Mutational analysis of a nanobody directed at Acinetobacter Tdi1

The target is an Acinetobacter protein containing a Tdi1 domain, named for an immunity protein of the type VI secretion system.

Target sequence: MAVFWLINPVDYEDILELCLKDTDFTQHDDFYVIARTAFGKLLVTSKETDSNLTIDIINMRIFPSINENRNFSEEDHMSSFLSTILIKGKKESIDAYDQNGKLLFDRCLTNLGELTEDQIYAFEPPAVLGGPQIIENMKKVDLFQYIPFVAQLDKFQVMLDISKEVDRLSIKPKS

Starting nanobody: QVQLQESGGGLVQPGGSLRLSCAASGTTVSIAALGWYRQAPGKERELVASIAIGGYTVYAESVEGRFTISRDNVKNTLYLQMNSLKPEDTAMYYCRDHRSNSWGQGTQVTVSS

Folding the sequences together gives this model.
Amino acid sequence: MAVFWLINPVDYEDILELCLKDTDFTQHDDFYVIARTAFGKLLVTSKETDSNLTIDIINMRIFPSINENRNFSEEDHMSSFLSTILIKGKKESIDAYDQNGKLLFDRCLTNLGELTEDQIYAFEPPAVLGGPQIIENMKKVDLFQYIPFVAQLDKFQVMLDISKEVDRLSIKPKS
Amino acid sequence: QVQLQESGGGLVQPGGSLRLSCAASGTTVSIAALGWYRQAPGKERELVASIAIGGYTVYAESVEGRFTISRDNVKNTLYLQMNSLKPEDTAMYYCRDHRSNSWGQGTQVTVSS
């Protein structure tokens, strides 16, 4: 059973809009979801720039990597983005952690069984409602109902774009 | 400004029922993300139930199957139907609007023989 699904972006347009509605990402980029994890983490890329977002539903965080000024092949960008997640041993980046820092996927599979195409493993109640992030609170839920529910409860926090911080430090001219 | 006013608390025997109401103003219950929370003496405030647009609901494990959250869009009121009450349900019950982080004053529920 896969930890990771390639999905049809059209089916995720409404969910993505809800996740991004209180952010600046919808003004100047045509972002779309290309994949999701077993925990509803959304892997998002741009058609117009060499940019991507990772949207963490569990903690309501968005991790951007924005590069607006690069000429790029969309196919090469998407392949590199997926390769970074899948090939470089990033199973922990597409898995999830309980509140004690222990991985969840294998335990969820054992306790709850396999997911259908529309299901994710999710905490119920979610942390934004005060729910503890423990394996006993993991349930199989319909992602098209759960994610819109969570998105109504609070704003997603946009995290520091490390790619911009590295570029700022790397390109400063020397005297 | 969002204002929330709870009512319907009281003293009830174990196994009994109560219905709590939360009258809202400054927000529309049909499109708000609302919840019931409770706080027993010496304990932290905890989630009881939540409801949002589309009618998706979430319950704390301790109340699932016994409590039902609902809303009346005409009266702009949130409800909590509490059945099969136990002494452990004794607490001050609060209504919350999640987006504005607004709370009511609370209504006391006491379950005692």

The site comprises a helical stretch around target Phe149 and Gln152, flanked by loops bearing Asp22, Glu124, Pro125 and Leu129. The nanobody binder, numbered sequentially rather than by an antibody scheme, approaches it largely through CDR2. All structures are models, and every effect on binding is an estimate not yet tested by experiment. Mutations always refer to the binder, and each step is compared with the current lead, initially the starting nanobody.

Step 1. Two CDR2 mutations, p.Ala52Ile and p.Tyr59Thr, replace an alanine resting on target Phe149 and a tyrosine grazing target Pro125. Predicted affinity decreases sharply. No reliable pose emerges; isoleucine may crowd Phe149, although either mutation could be responsible.

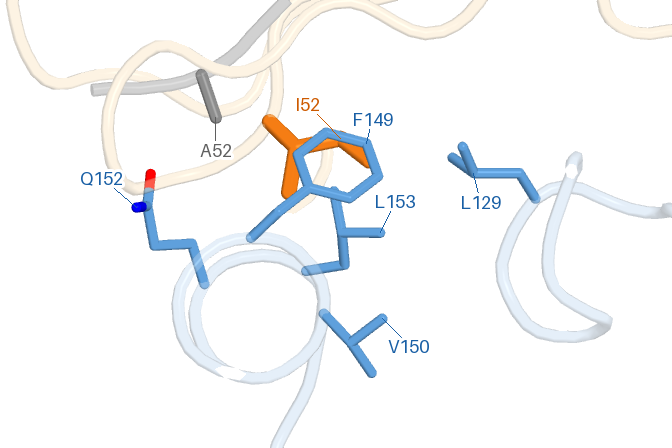
The p.Ala52Ile variant is overlaid on the earlier pose near target Phe149 and Gln152, with the old side chain gray, the new one orange and target residues blue. Dashes in these pictures mark polar contacts in a single prediction; only those that persist from model to model count as bonds in the text.

Step 2. This step combines p.Thr28Ile in CDR1 with p.Ile53Arg and p.Val58Tyr in CDR2. Thr28 has no persistent contact, Ile53 packs against target Gln152 and hydrogen-bonds to it through the backbone, and Val58 lies against target Glu124, Pro125, Leu129 and Phe149. The combination is predicted to weaken binding greatly. Its placement is uncertain, possibly because tyrosine overfills the space around position 58.

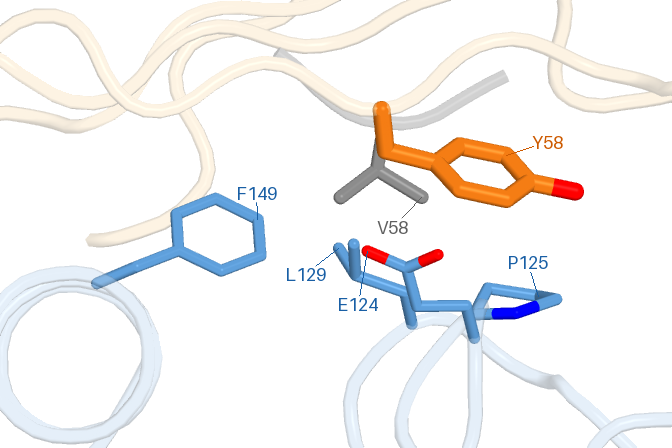
The p.Val58Tyr site is shown with target Glu124, Pro125, Leu129 and Phe149.

Step 3. Alone, p.Tyr59Glu changes the residue that skims target Pro125. It is predicted to be strongly deleterious. The model finds no convincing pose, which so slight a contact cannot explain; the ring may instead support the nanobody's own structure.

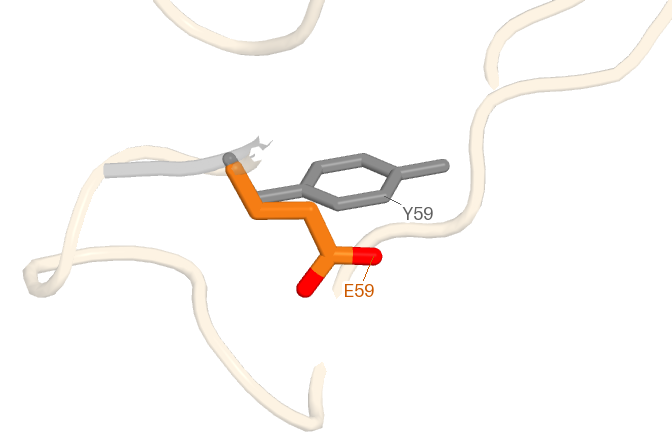
The p.Tyr59Glu site is shown, with no target residue near enough to draw.

Step 4. In CDR2, p.Ser50Thr accompanies p.Tyr56Ser. Ser50 touches target Leu129, while Tyr56 hydrogen-bonds to target Glu124 and packs against it, Gln145 and Phe149. The variant comes out far behind in the prediction. It lacks a dependable pose, plausibly because serine cannot cover the tyrosine's surface, though the mutations are not separated.

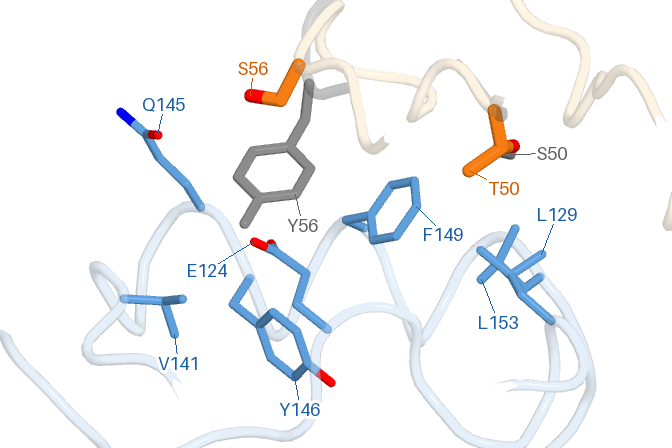
The mutations p.Tyr56Ser and p.Ser50Thr are overlaid on the earlier pose beside target Glu124, Leu129 and Phe149.

Step 5. Next come p.Ala33Gly in CDR1 and p.Arg99Lys in CDR3. Ala33 contacts target Gln152; Arg99 forms a salt bridge with target Asp22 and a hydrogen bond to the Asp154 backbone, close to the like-charged Lys21. Together they are predicted to diminish binding severely. The complex is poorly defined, and since lysine retains the charge, lost packing or added flexibility at position 33 is one candidate cause.

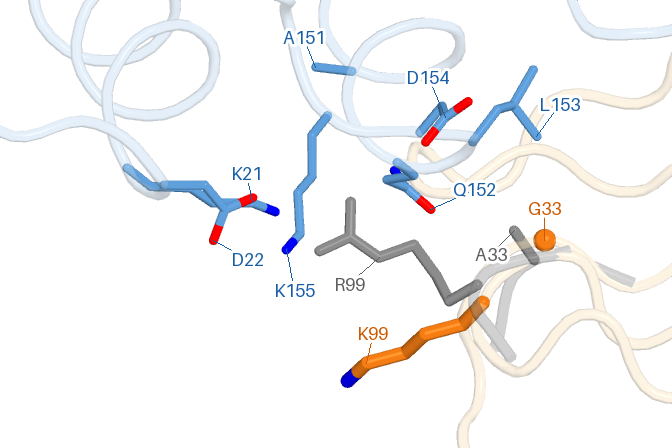
The mutations p.Arg99Lys and p.Ala33Gly are overlaid on the earlier pose near target Asp22, Gln152 and Asp154.

Step 6. The mutation p.Tyr59Phe removes the hydroxyl from the ring bordering target Pro125. It is predicted to be essentially neutral, and the current lead stands. Phenylalanine keeps the same faint contact, suggesting, alongside step 3, that the ring matters more than its hydroxyl.

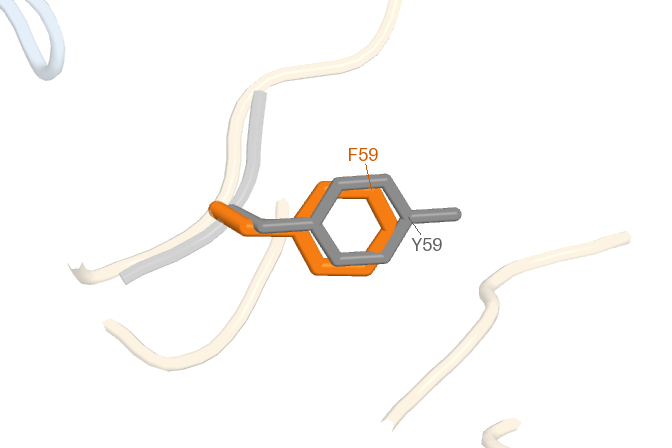
The p.Tyr59Phe site is shown, with no target residue within drawing range.

Step 7. Here p.Ala52Val, p.Tyr56Asp and p.Val58Pro alter three CDR2 residues that all touch target Phe149, the latter two also meeting Glu124. A large decrease in affinity is predicted. No credible pose remains. Aspartate could repel Glu124, valine could crowd Phe149, and proline could distort the binder's backbone.

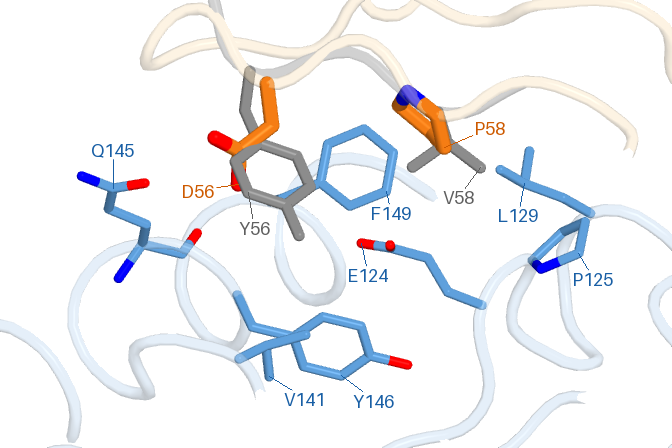
The mutations p.Tyr56Asp and p.Val58Pro are overlaid on the earlier pose beside target Glu124, Pro125 and Phe149.

Step 8. On its own, p.Ile53Arg replaces the isoleucine lying against target Gln152. It is predicted to strengthen binding greatly and becomes the current lead. The backbone hydrogen bond survives without the packing, and binder Arg99 gains contacts with target Leu153 and Asp154. A polar side chain may suit this position better, though the contacts hardly explain so large a gain. The loss in step 2 now points toward its other mutations.

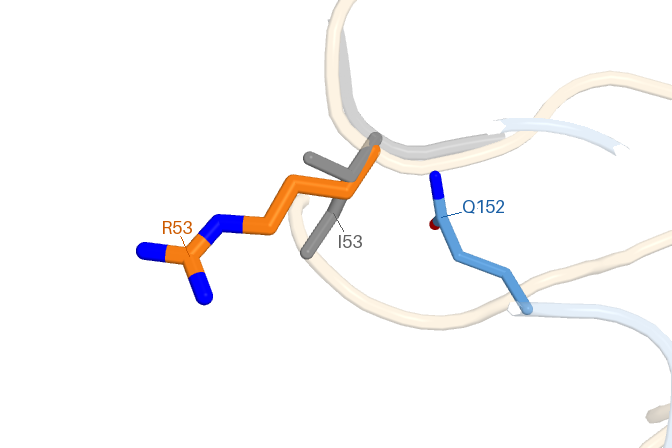
The p.Ile53Arg site is shown with target Gln152.

Step 9. The mutation p.Gly54Tyr adds a ring at a CDR2 position with no lasting target contact. Predicted affinity falls steeply. Tyr54 reaches target Pro148, and binder Ile31 gains a backbone hydrogen bond to target Gln152, so the contacts leave the loss unexplained.

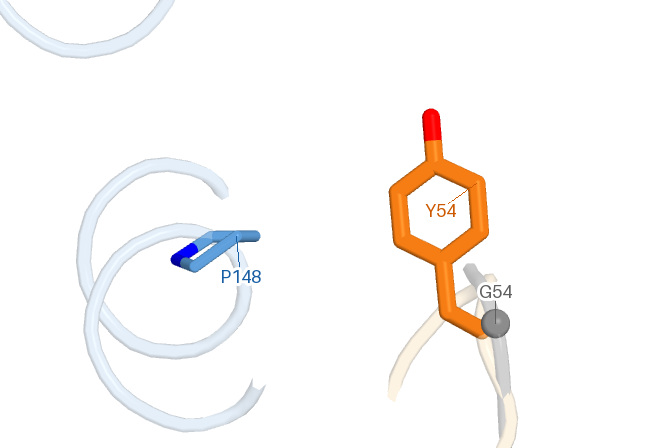
The p.Gly54Tyr site is shown with target Pro148.

Step 10. The pair p.Ala33Val and p.Val58Tyr enlarges one residue touching target Gln152 and another touching target Glu124, Pro125 and Phe149. The variant is predicted to be highly deleterious. It cannot be placed with confidence. Tyr58 recurs from step 2, which suggests crowding there, although Val33 may contribute.

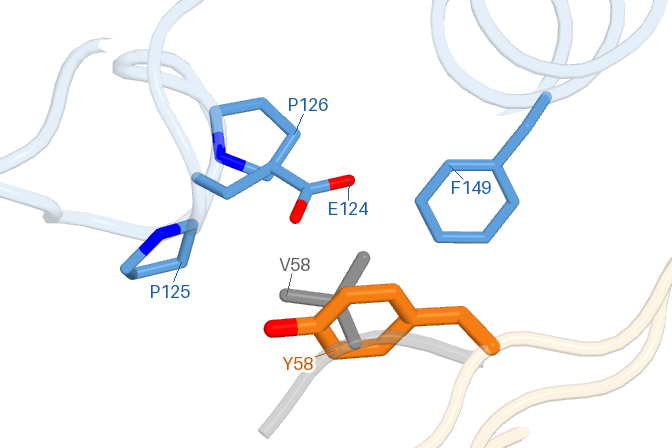
The p.Val58Tyr site is shown with target Glu124, Pro125, Pro126 and Phe149.

Step 11. This step joins p.Gly54Tyr, at a position without steady contact, to p.Tyr59Phe, at the edge of target Pro125. It comes out far behind the current lead in the prediction. The new contacts repeat those of step 9, and Phe59 still brushes Pro125. Given steps 6 and 9, Tyr54 is the likely liability.

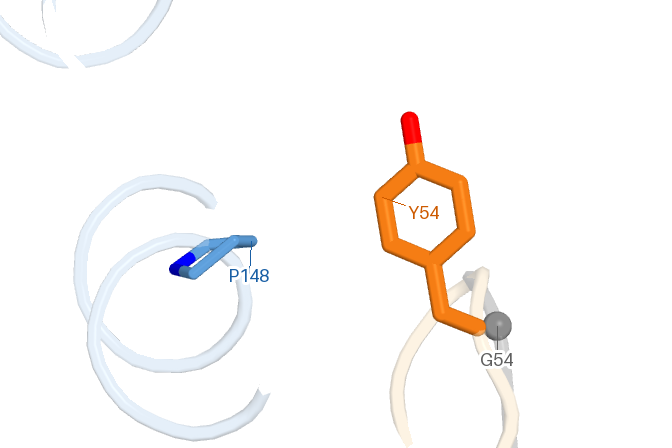
The p.Gly54Tyr site of the double mutant is shown beside target Pro148.

Step 12. The mutations p.Ser30Arg and p.Ala32Ser change CDR1 residues that make no stable contact, while p.Arg53Asn changes the residue whose backbone bonds to target Gln152. Predicted affinity increases, and all three enter the current lead. Arg30 stays clear of the target, Ser32 grazes Gln152, and Asn53 retains the backbone bond. Binder Ala33 gains packing against target Phe149 and a backbone-to-backbone hydrogen bond with Gln152, and binder Arg99 bonds to the target Ala151 backbone. The salt bridge from framework Glu64 to target Lys139 disappears. Closer seating on the helix may explain the gain, which cannot be assigned to one mutation.

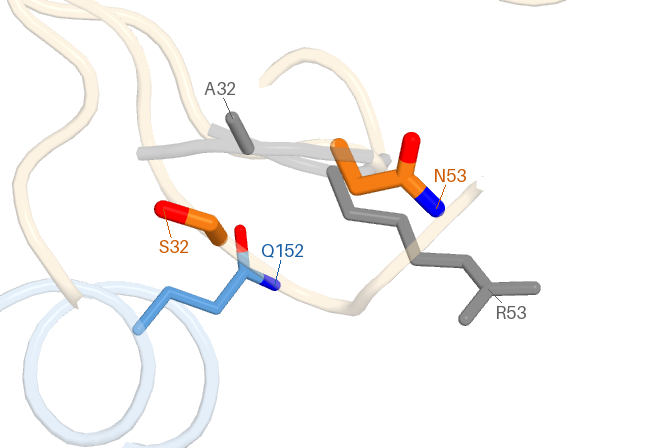
The mutations p.Arg53Asn and p.Ala32Ser are shown with target Gln152.

Step 13. Now p.Gly54His is paired with p.Tyr59Phe; the old residues only skim target Gln152 and Pro125, respectively. The pair is predicted to boost binding, and both are carried forward. His54 packs against target Gln145, Pro148 and Phe149 and hydrogen-bonds to Gln152 and the Gln145 backbone. Binder Asn53 adds packing and another hydrogen bond with Gln152, while Phe59 remains marginal. Histidine probably drives the gain, since its compact ring can both donate and accept hydrogen bonds where the longer tyrosine, in an earlier background, reached only Pro148.

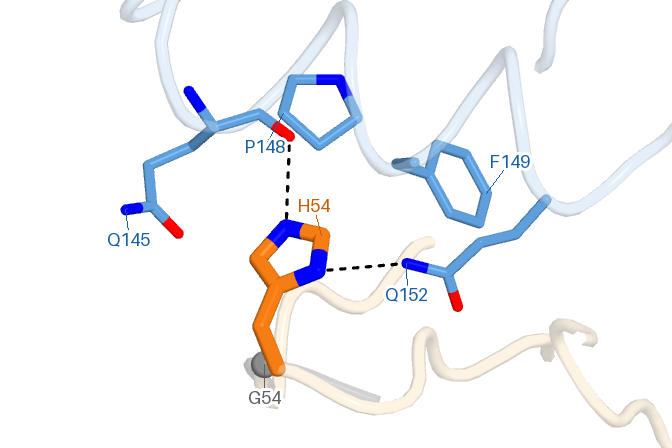
The p.Gly54His site is shown with target Gln145, Pro148, Phe149 and Gln152.

Step 14. The mutation p.Ala52Pro alters a contact with target Phe149, and p.Tyr56Phe removes the hydroxyl bonded to target Glu124 from a ring that also meets Gln145, Tyr146 and Phe149. Binding is predicted to weaken drastically. No trustworthy pose results; the missing hydrogen bond, a backbone strained by proline, or both may be responsible.

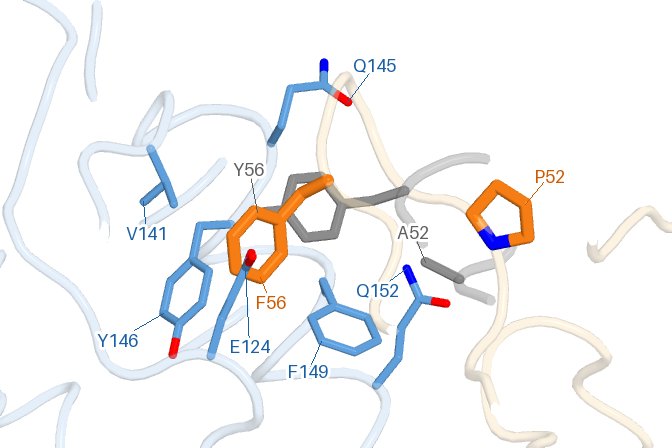
The mutations p.Tyr56Phe and p.Ala52Pro are overlaid on the earlier pose near target Glu124, Tyr146 and Phe149.

Step 15. With p.Ser50Tyr, a large ring replaces the serine now resting against target Phe149. The prediction places this variant far behind. The nanobody has no well-defined placement, probably because there is too little room for the ring.

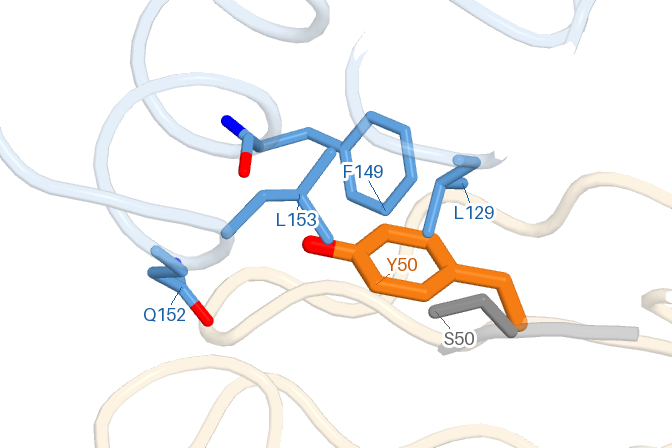
The p.Ser50Tyr variant is overlaid on the earlier pose among target Leu129, Phe149 and Leu153.

Step 16. The mutation p.His54Arg exchanges the ring that engages target Gln145, Pro148, Phe149 and Gln152 for a long, charged chain. It is predicted to diminish binding. Arg54 holds no steady contact, although binder Glu64 regains its salt bridge with target Lys139. This supports a specific fit for histidine.

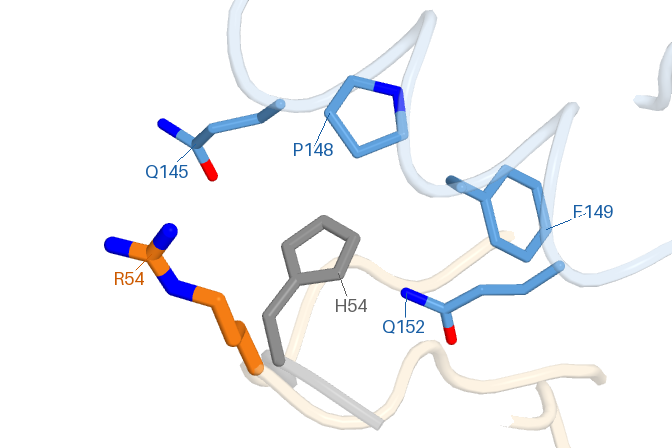
The p.His54Arg site is shown with target Gln145, Pro148, Phe149 and Gln152.

Step 17. In CDR3, p.Arg99Asn replaces a residue that pairs with target Asp22 near Lys21, bonds to the Ala151 backbone and packs along Gln152 to Lys155. Predicted affinity is about unchanged, and the current lead is retained. Asn99 merely brushes Gln152, binder Ala33 loses its Phe149 contact and backbone bond, and binder His98 loses target Leu129. Relief of repulsion from Lys21 might compensate, but the contacts do not account for the result.

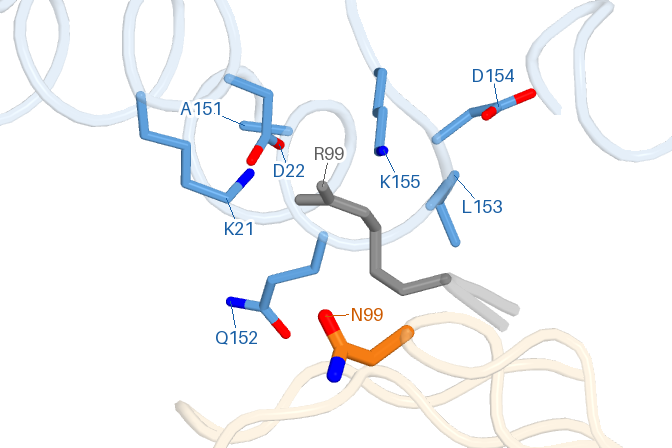
The p.Arg99Asn site is shown with target Lys21, Asp22, Gln152 and Asp154.

The best design is that of step 13, carrying p.Ser30Arg, p.Ala32Ser, p.Ile53Asn, p.Gly54His and p.Tyr59Phe. Its interface is modelled with confidence, and it is predicted to bind far more strongly than the starting nanobody.

Final nanobody: QVQLQESGGGLVQPGGSLRLSCAASGTTVRISALGWYRQAPGKERELVASIANHGYTVFAESVEGRFTISRDNVKNTLYLQMNSLKPEDTAMYYCRDHRSNSWGQGTQVTVSS

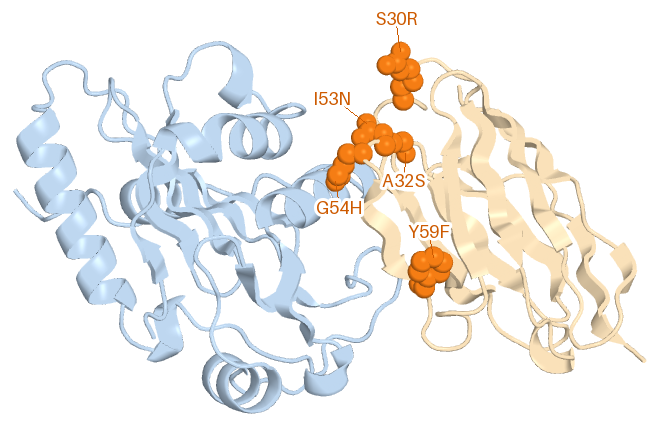
The final complex is shown with the target pale blue, the binder pale orange and side chains that differ from the start as orange spheres.

The predictions favor a binder that surrounds target Phe149 and supplies hydrogen bonds to Gln152. They favor histidine at binder position 54, a polar residue at 53, and an aromatic ring at 59 despite its slight contact. Small residues at 33, 50 and 52, valine at 58, and Tyr56 bonded to target Glu124 appear worth keeping, although most of that evidence comes from combined mutations. Binder Leu47 and His98 cover target Leu129 but are never varied, and Arg99 seems replaceable by asparagine despite its many contacts. The predictions argue against tyrosine at 50, tyrosine or arginine at 54, glutamate at 59 and, less certainly, added bulk at 52 or 58.